# Reshaping a minibinder for the ribonuclease VapC

The target is the bacterial ribonuclease VapC.

Target sequence: MVVAAFASWHEKYDAARRTLDGALRLIEHCALETYSVLTRLPPPHRAPADVVRDFLAARFPRPFLRLSAAAYQRFLMDLVDHGIAGGASYDALVAATAASHGAELVTCDRRAAPVYEGYGIRIHLL

Starting binder sequence: DDNDPDVKFVKYMELDGVTVRFTINKKDKLRLVFFDSKTGKKLSDKETLAHFLENLMIIMAMLNDIEDETGVELEIYRFLFDVAKN

The two are predicted to dock like this:
Amino acid sequence: MVVAAFASWHEKYDAARRTLDGALRLIEHCALETYSVLTRLPPPHRAPADVVRDFLAARFPRPFLRLSAAAYQRFLMDLVDHGIAGGASYDALVAATAASHGAELVTCDRRAAPVYEGYGIRIHLL
Amino acid sequence: DDNDPDVKFVKYMELDGVTVRFTINKKDKLRLVFFDSKTGKKLSDKETLAHFLENLMIIMAMLNDIEDETGVELEIYRFLFDVAKN
């Protein structure tokens, strides 16, 4: 099993690296979520806040993608029409942000993929 | 050390000379431990954090596979990086 698992991982690893080497921009909401998660993980994976700040700045030096103030208000008004409530509204914000920039979304979040697809954006699931 | 007698699942992967061991115990707690692949020695906390951050999306993709294999929900690790490709 260990050998088979490593072989499967090598294929996924190579594909993921090729995708991640591209010119990528972080979604503003995801920047905050990443900071939140990394600063609350159990040791030894819990990252000090300044380490996360510096990591995000180094990895994603270009401005994060965001909605304009008007687009944000429209996004909130439209949530009912997408059938979205509760925690899924954050998934919708990510999708709406990508859609507003005409961008393809690269994600590991299988559970959010149906929400993302509801916004008509291309998804590259890792 | 991570000699938890209640471990019910173990998976390994190698990333750039570092071996990551994923374990889930009977209380459904996930643990990752990082080793130097050549020496077998556990990495320091600082080295572990650096490799974890460097490979974060790839590690998250592996966690998806682990959820499929075990049925254990690993929600805390989702939503770390959603990036846009222009």

All structures and binding effects here are computed predictions; none has been measured in a laboratory.

## Step 1

What do N64Q, in the binder's helix, and F79L, in the following loop, do together?

Prediction: The modelled interaction hardly changes, so the starting design remains the running best. Gln64 trades a hydrogen bond to the backbone of target Cys108 for one from its own backbone to target Arg110. Leu79 settles against target Thr34 and Val37, where phenylalanine only grazes the surface.

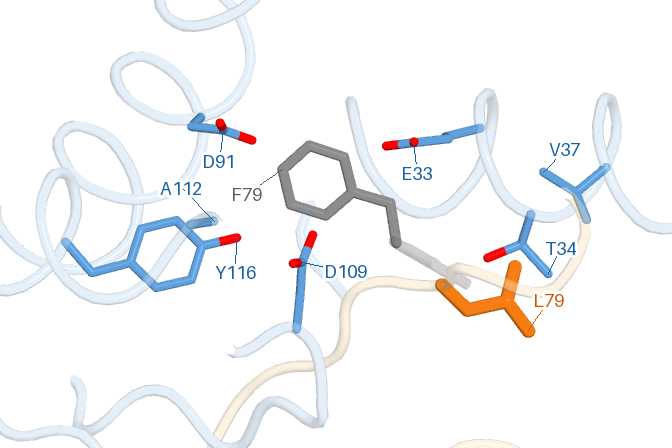
F79L near target Glu33, Thr34 and Val37, with the old side chain gray, the new one orange and target residues blue. Throughout, dashed lines are the polar contacts of just the one model drawn; the text follows the consensus of the predictions, so the two can differ.

## Step 2

How does the binder fare with M57R in the helix and D82E in the loop?

Prediction: It is predicted to bind worse, and both mutations are dropped. Arg57 keeps methionine's neighbors, target Leu20 and Leu126, but brings a charge to these hydrophobic partners. The longer Glu82 loses aspartate's hydrogen bond to target Tyr116 and approaches the negative target Asp109. Either mismatch could be responsible.

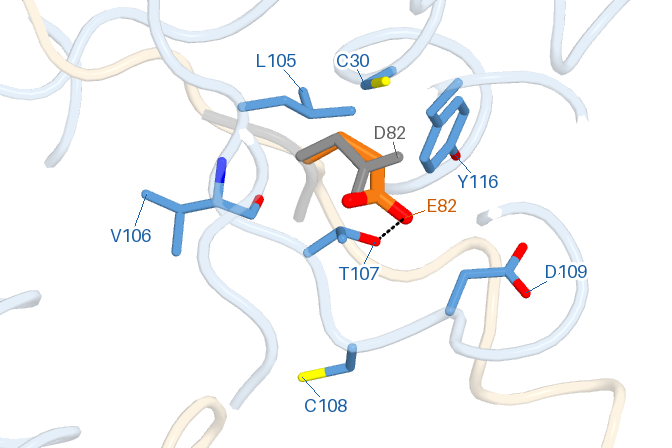
D82E among target Cys30, Thr107, Asp109 and Tyr116.

## Step 3

What if the helix and loop each receive an aromatic side chain, through N64W and I76F?

Prediction: The modelled interaction gets stronger, and both mutations enter the running best. Where asparagine reaches target Cys108 and Arg110, the broad ring of Trp64 covers the whole stretch from Cys108 to Arg111. Phe76 keeps isoleucine's contact with target Leu41 and adds the neighboring Pro42. Wider packing at either site may explain the gain.

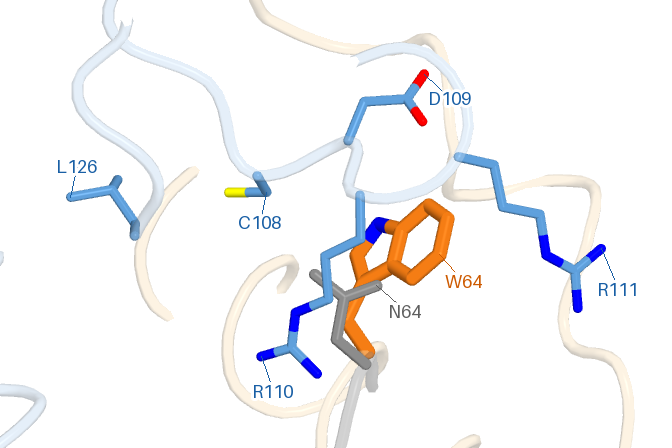
N64W beside target Cys108, Asp109, Arg110 and Arg111.

## Step 4

What follows from M13L, in the first strand, paired with L49W in the helix?

Prediction: The predicted effect is negative, so neither is kept. Leu13 still touches target Tyr13 but loses methionine's reach to Trp9. Trp49 adds target Arg46 and Pro48 to leucine's contacts, yet binder Phe52 separates from target Leu41 and His45. The bulky ring may be disturbing the packing around it.

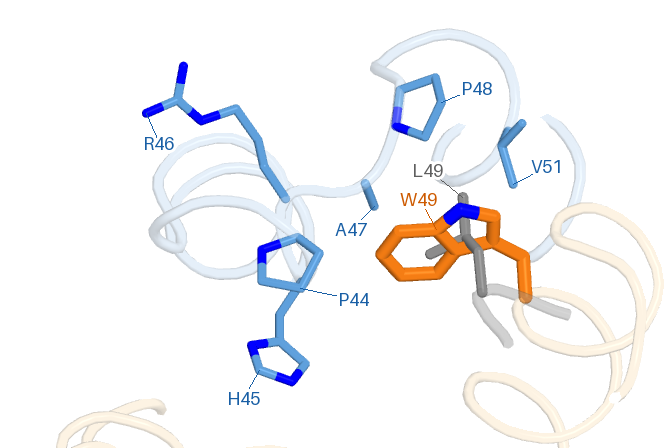
L49W alongside target His45, Arg46, Ala47 and Pro48.

## Step 5

Suppose two positive charges go, through R78F in the loop and K85H in the binder's last strand. What happens?

Prediction: This is a far poorer predicted binder, and the running best stands. Arg78 rests against target Arg111 despite their like charges, while Lys85 lies on target Leu24, Glu104 and Val106 and pairs with the Glu104 backbone. The variant cannot be placed reliably on the target, so its contacts offer no explanation.

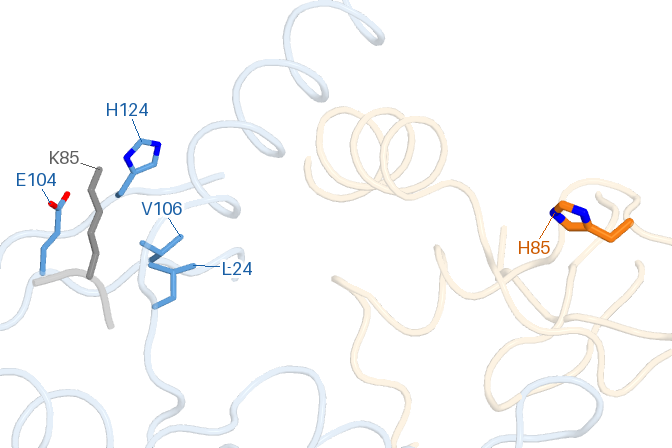
K85H near target Leu24, Glu104 and Val106, with the variant laid onto the earlier design's pose.

## Step 6

How does the loop respond to the opposite charges of F76E and L80K?

Prediction: The design is predicted to bind better and becomes the running best. Leu80 only brushes target Cys30 and Thr34, whereas Lys80 lies along target Glu33 and Tyr90 and forms salt bridges with target Asp91 and Asp109. Glu76 keeps target Pro42 but gives up Leu41. A positive charge in an acidic pocket is the likelier benefit, although the mutations are not tested separately.

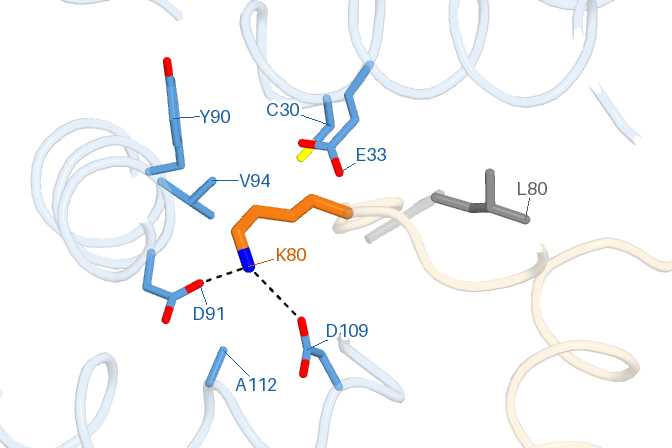
L80K among target Glu33, Tyr90, Asp91 and Asp109.

## Step 7

What comes of E14Q in the first strand together with K80R in the loop?

Prediction: The predicted effect is neutral, and neither mutation is adopted. Arg80 keeps the salt bridge to target Asp91 and bridges to target Glu33 in place of Asp109, suggesting that either positive side chain suits the pocket. Gln14 stays against target His10 but loses glutamate's contact with Phe6.

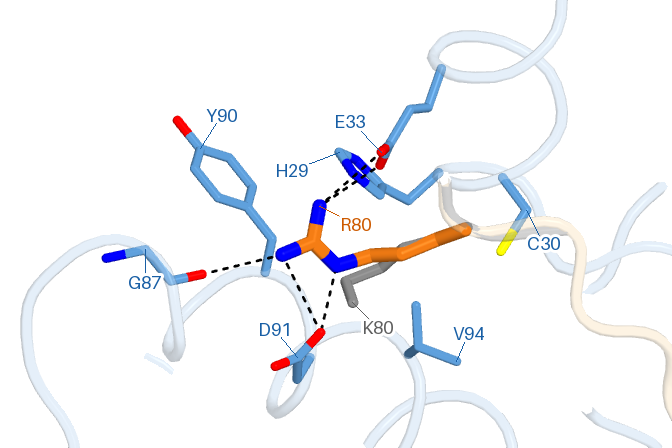
K80R with target Glu33, Gly87, Tyr90 and Asp91.

## Step 8

What about tyrosines in the loop and last strand, F79Y and K85Y?

Prediction: The modelled interaction gets weaker, so both are set aside. Tyr79 retains most of phenylalanine's contacts but loses target Leu38. Tyr85 preserves the backbone pairing with target Glu104, though it removes a positive charge near that acid. These modest shifts do not clearly explain the result.

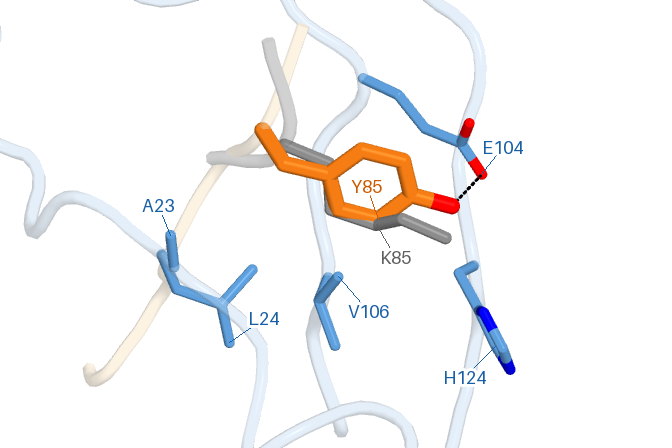
K85Y beside target Leu24, Glu104 and Val106.

## Step 9

How does K80R do when its partner is N86I, at the binder's tip?

Prediction: Predicted binding stays about level, and the running best is unchanged. Arg80 again bridges to target Glu33 and Asp91. Ile86 exchanges asparagine's hydrogen bond to the backbone of target His101 for hydrophobic contact with target Leu65, apparently an even trade.

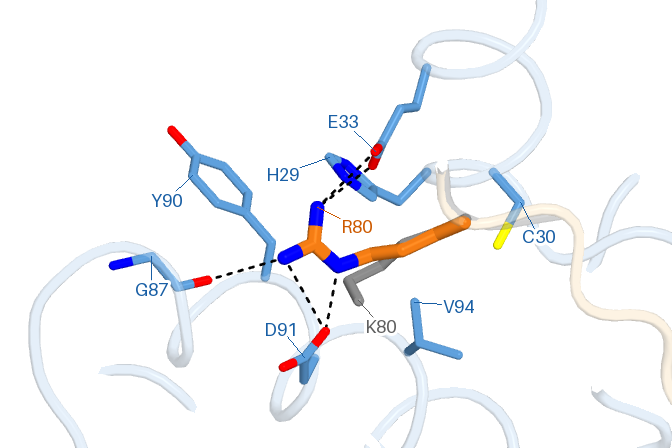
K80R near target His29, Glu33, Tyr90 and Asp91.

## Step 10

And if K80R comes with A84D, in the last strand?

Prediction: The modelled interaction is about as strong as that of the running best, which stays. Arg80 finds the same acidic partners as in step 9. Asp84 keeps alanine's backbone pairing with target Arg25 and adds contact with target Leu65 and Ala103, without evident benefit.

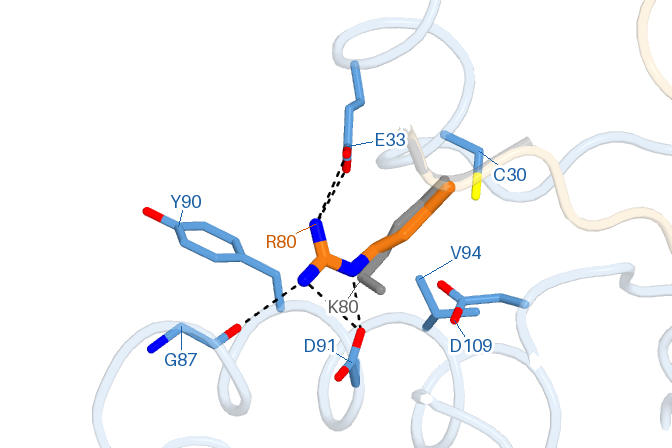
K80R amid target Glu33, Tyr90, Asp91 and Asp109.

## Step 11

What do A84S and N86W do at this same end of the binder?

Prediction: They make a poorer predicted binder and are not kept. Ser84 maintains the backbone pairing with target Arg25. Trp86 loses the hydrogen bond to target His101 and only skims the surface. Ile86 loses that bond too, so the difference may lie in tryptophan's lack of compensating packing, or in the serine.

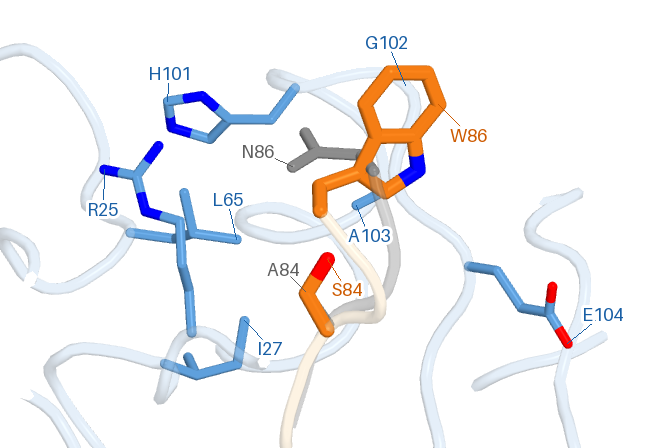
A84S and N86W near target Arg25, Leu65, His101 and Glu104.

## Step 12

What is the effect of W64E in the helix combined with K80V in the loop?

Prediction: The predicted effect is strongly negative, so Trp64 and Lys80 remain. Glu64 gives up tryptophan's packing along target Cys108 to Arg111 and sets a negative charge near target Asp109. Val80 touches target Cys30 and Glu33 but cannot form lysine's salt bridges. Together, they probably turn attraction to this acidic region into repulsion.

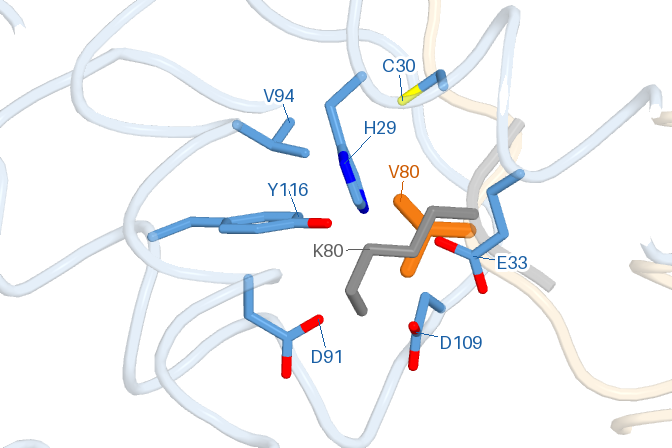
K80V among target Cys30, Glu33, Asp91 and Asp109.

## Step 13

Where do W64M in the helix and A84R in the last strand leave the design?

Prediction: It is predicted to bind worse, and the running best holds. Of the target loop that tryptophan covers, Met64 touches only Cys108. Arg84 keeps the backbone pairing with target Arg25 but brings its own positive charge close to that arginine. Lost packing and repulsion are both plausible causes.

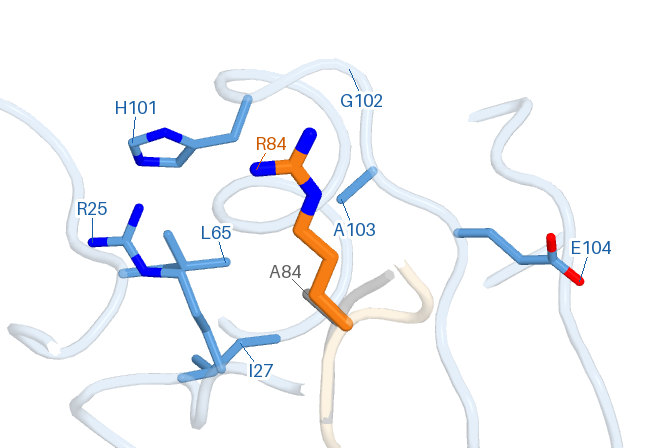
A84R beside target Arg25, Leu65 and Ala103.

## Step 14

What happens with K11S and L32M, in the binder's first and third strands?

Prediction: The result is a better predicted binder, and both mutations join the running best. Ser11 touches target Trp9, as lysine does, and Met32 stays on target His45 while losing a backbone hydrogen bond to it. These local contacts do not explain the gain. The helix may sit more snugly, since binder Asp45, Leu49 and Leu53 pick up target Pro44, His45 and Leu38 respectively, although the binder's loop loses some packing.

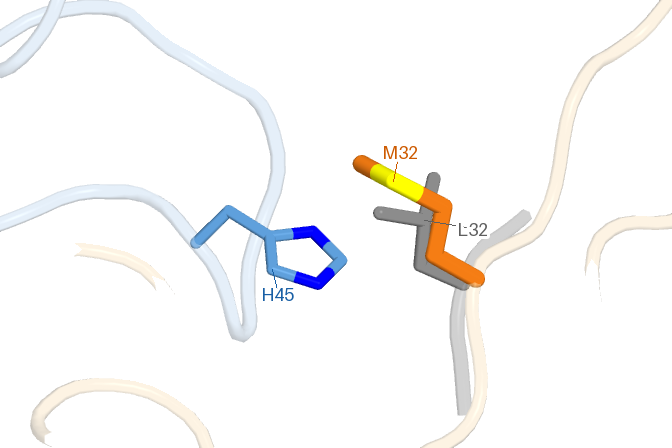
L32M next to target His45.

## Step 15

How does the helix take N55T and D65E?

Prediction: The modelled interaction weakens, and neither is carried forward. Asn55 scarcely reaches target Tyr13, and Thr55 has no lasting partner. Glu65 keeps the salt bridges to target Lys12 and Arg110 but loses aspartate's hydrogen bond and packing with target Trp9. Side-chain length may therefore matter here as well as charge.

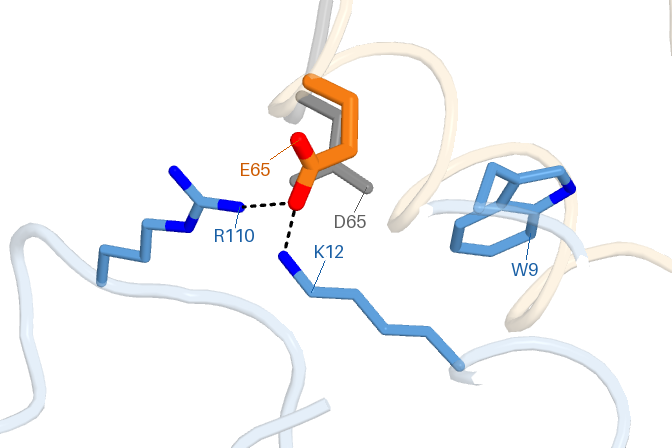
D65E with target Trp9, Lys12 and Arg110.

## Step 16

What if two phenylalanines change, through F52L in the helix and F81R in the loop?

Prediction: The variant is predicted to bind far worse and is discarded. Phe81 nestles against target Leu26, Thr34 and Phe60, whereas Arg81 finds no stable contact, probably because this largely hydrophobic patch offers little to a charge. The smaller Leu52 keeps target His45 but loses Leu41, which may add to the cost.

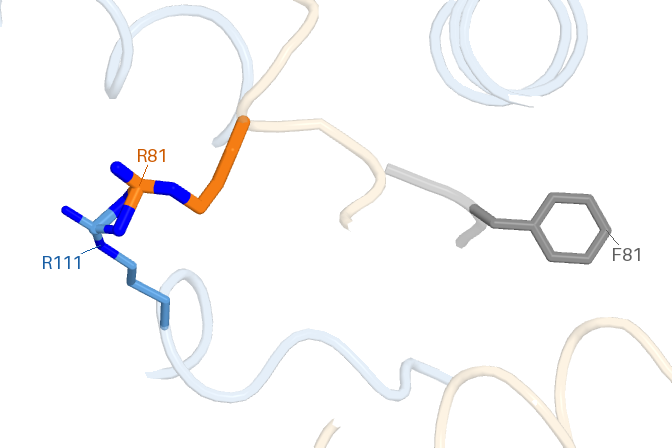
F81R with target Arg111, the old binder laid onto the new pose.

## What VapC wants from a binder

The overall best is the design from step 14, a far better predicted binder than the start. It carries K11S, L32M, N64W, I76E (by way of Phe76) and L80K.

Final binder sequence: DDNDPDVKFVSYMELDGVTVRFTINKKDKLRMVFFDSKTGKKLSDKETLAHFLENLMIIMAMLWDIEDETGVELEEYRFKFDVAKN

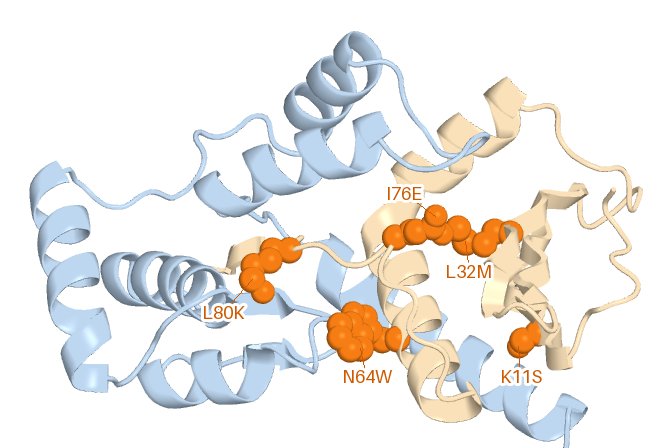
The whole final complex, with the target pale blue, the binder pale orange and side chains that differ from the start as orange spheres.

Because the mutations come in pairs, preferences at single positions are inferences. In the binder's helix, the predictions favor a broad aromatic at 64 against target Cys108 to Arg111, and a short acid at 65 that reaches target Trp9, Lys12 and Arg110. They also favor keeping binder Phe52 on target Leu41 and His45, and a hydrophobic residue at 57 by target Leu20 and Leu126.

In the binder's loop, they favor lysine or arginine at 80 for the acidic pocket around target Asp91, phenylalanine at 81 for the hydrophobic patch, and aspartate at 82 to hydrogen-bond with target Thr107 and Tyr116. Binder residues 83 to 85 pair with the target's backbone, with lysine preferred at 85. Binder Ser11 and Met32 are favored as a pair, for less clear reasons.

The predictions disfavor charges at binder positions 57 and 81, glutamate at 64 or 82 near target Asp109, and arginine at 84 beside target Arg25. They also argue against adding bulk for its own sake, as with tryptophan at 49 or 86, where the ring seems either to disturb its neighbors or to find little to rest on.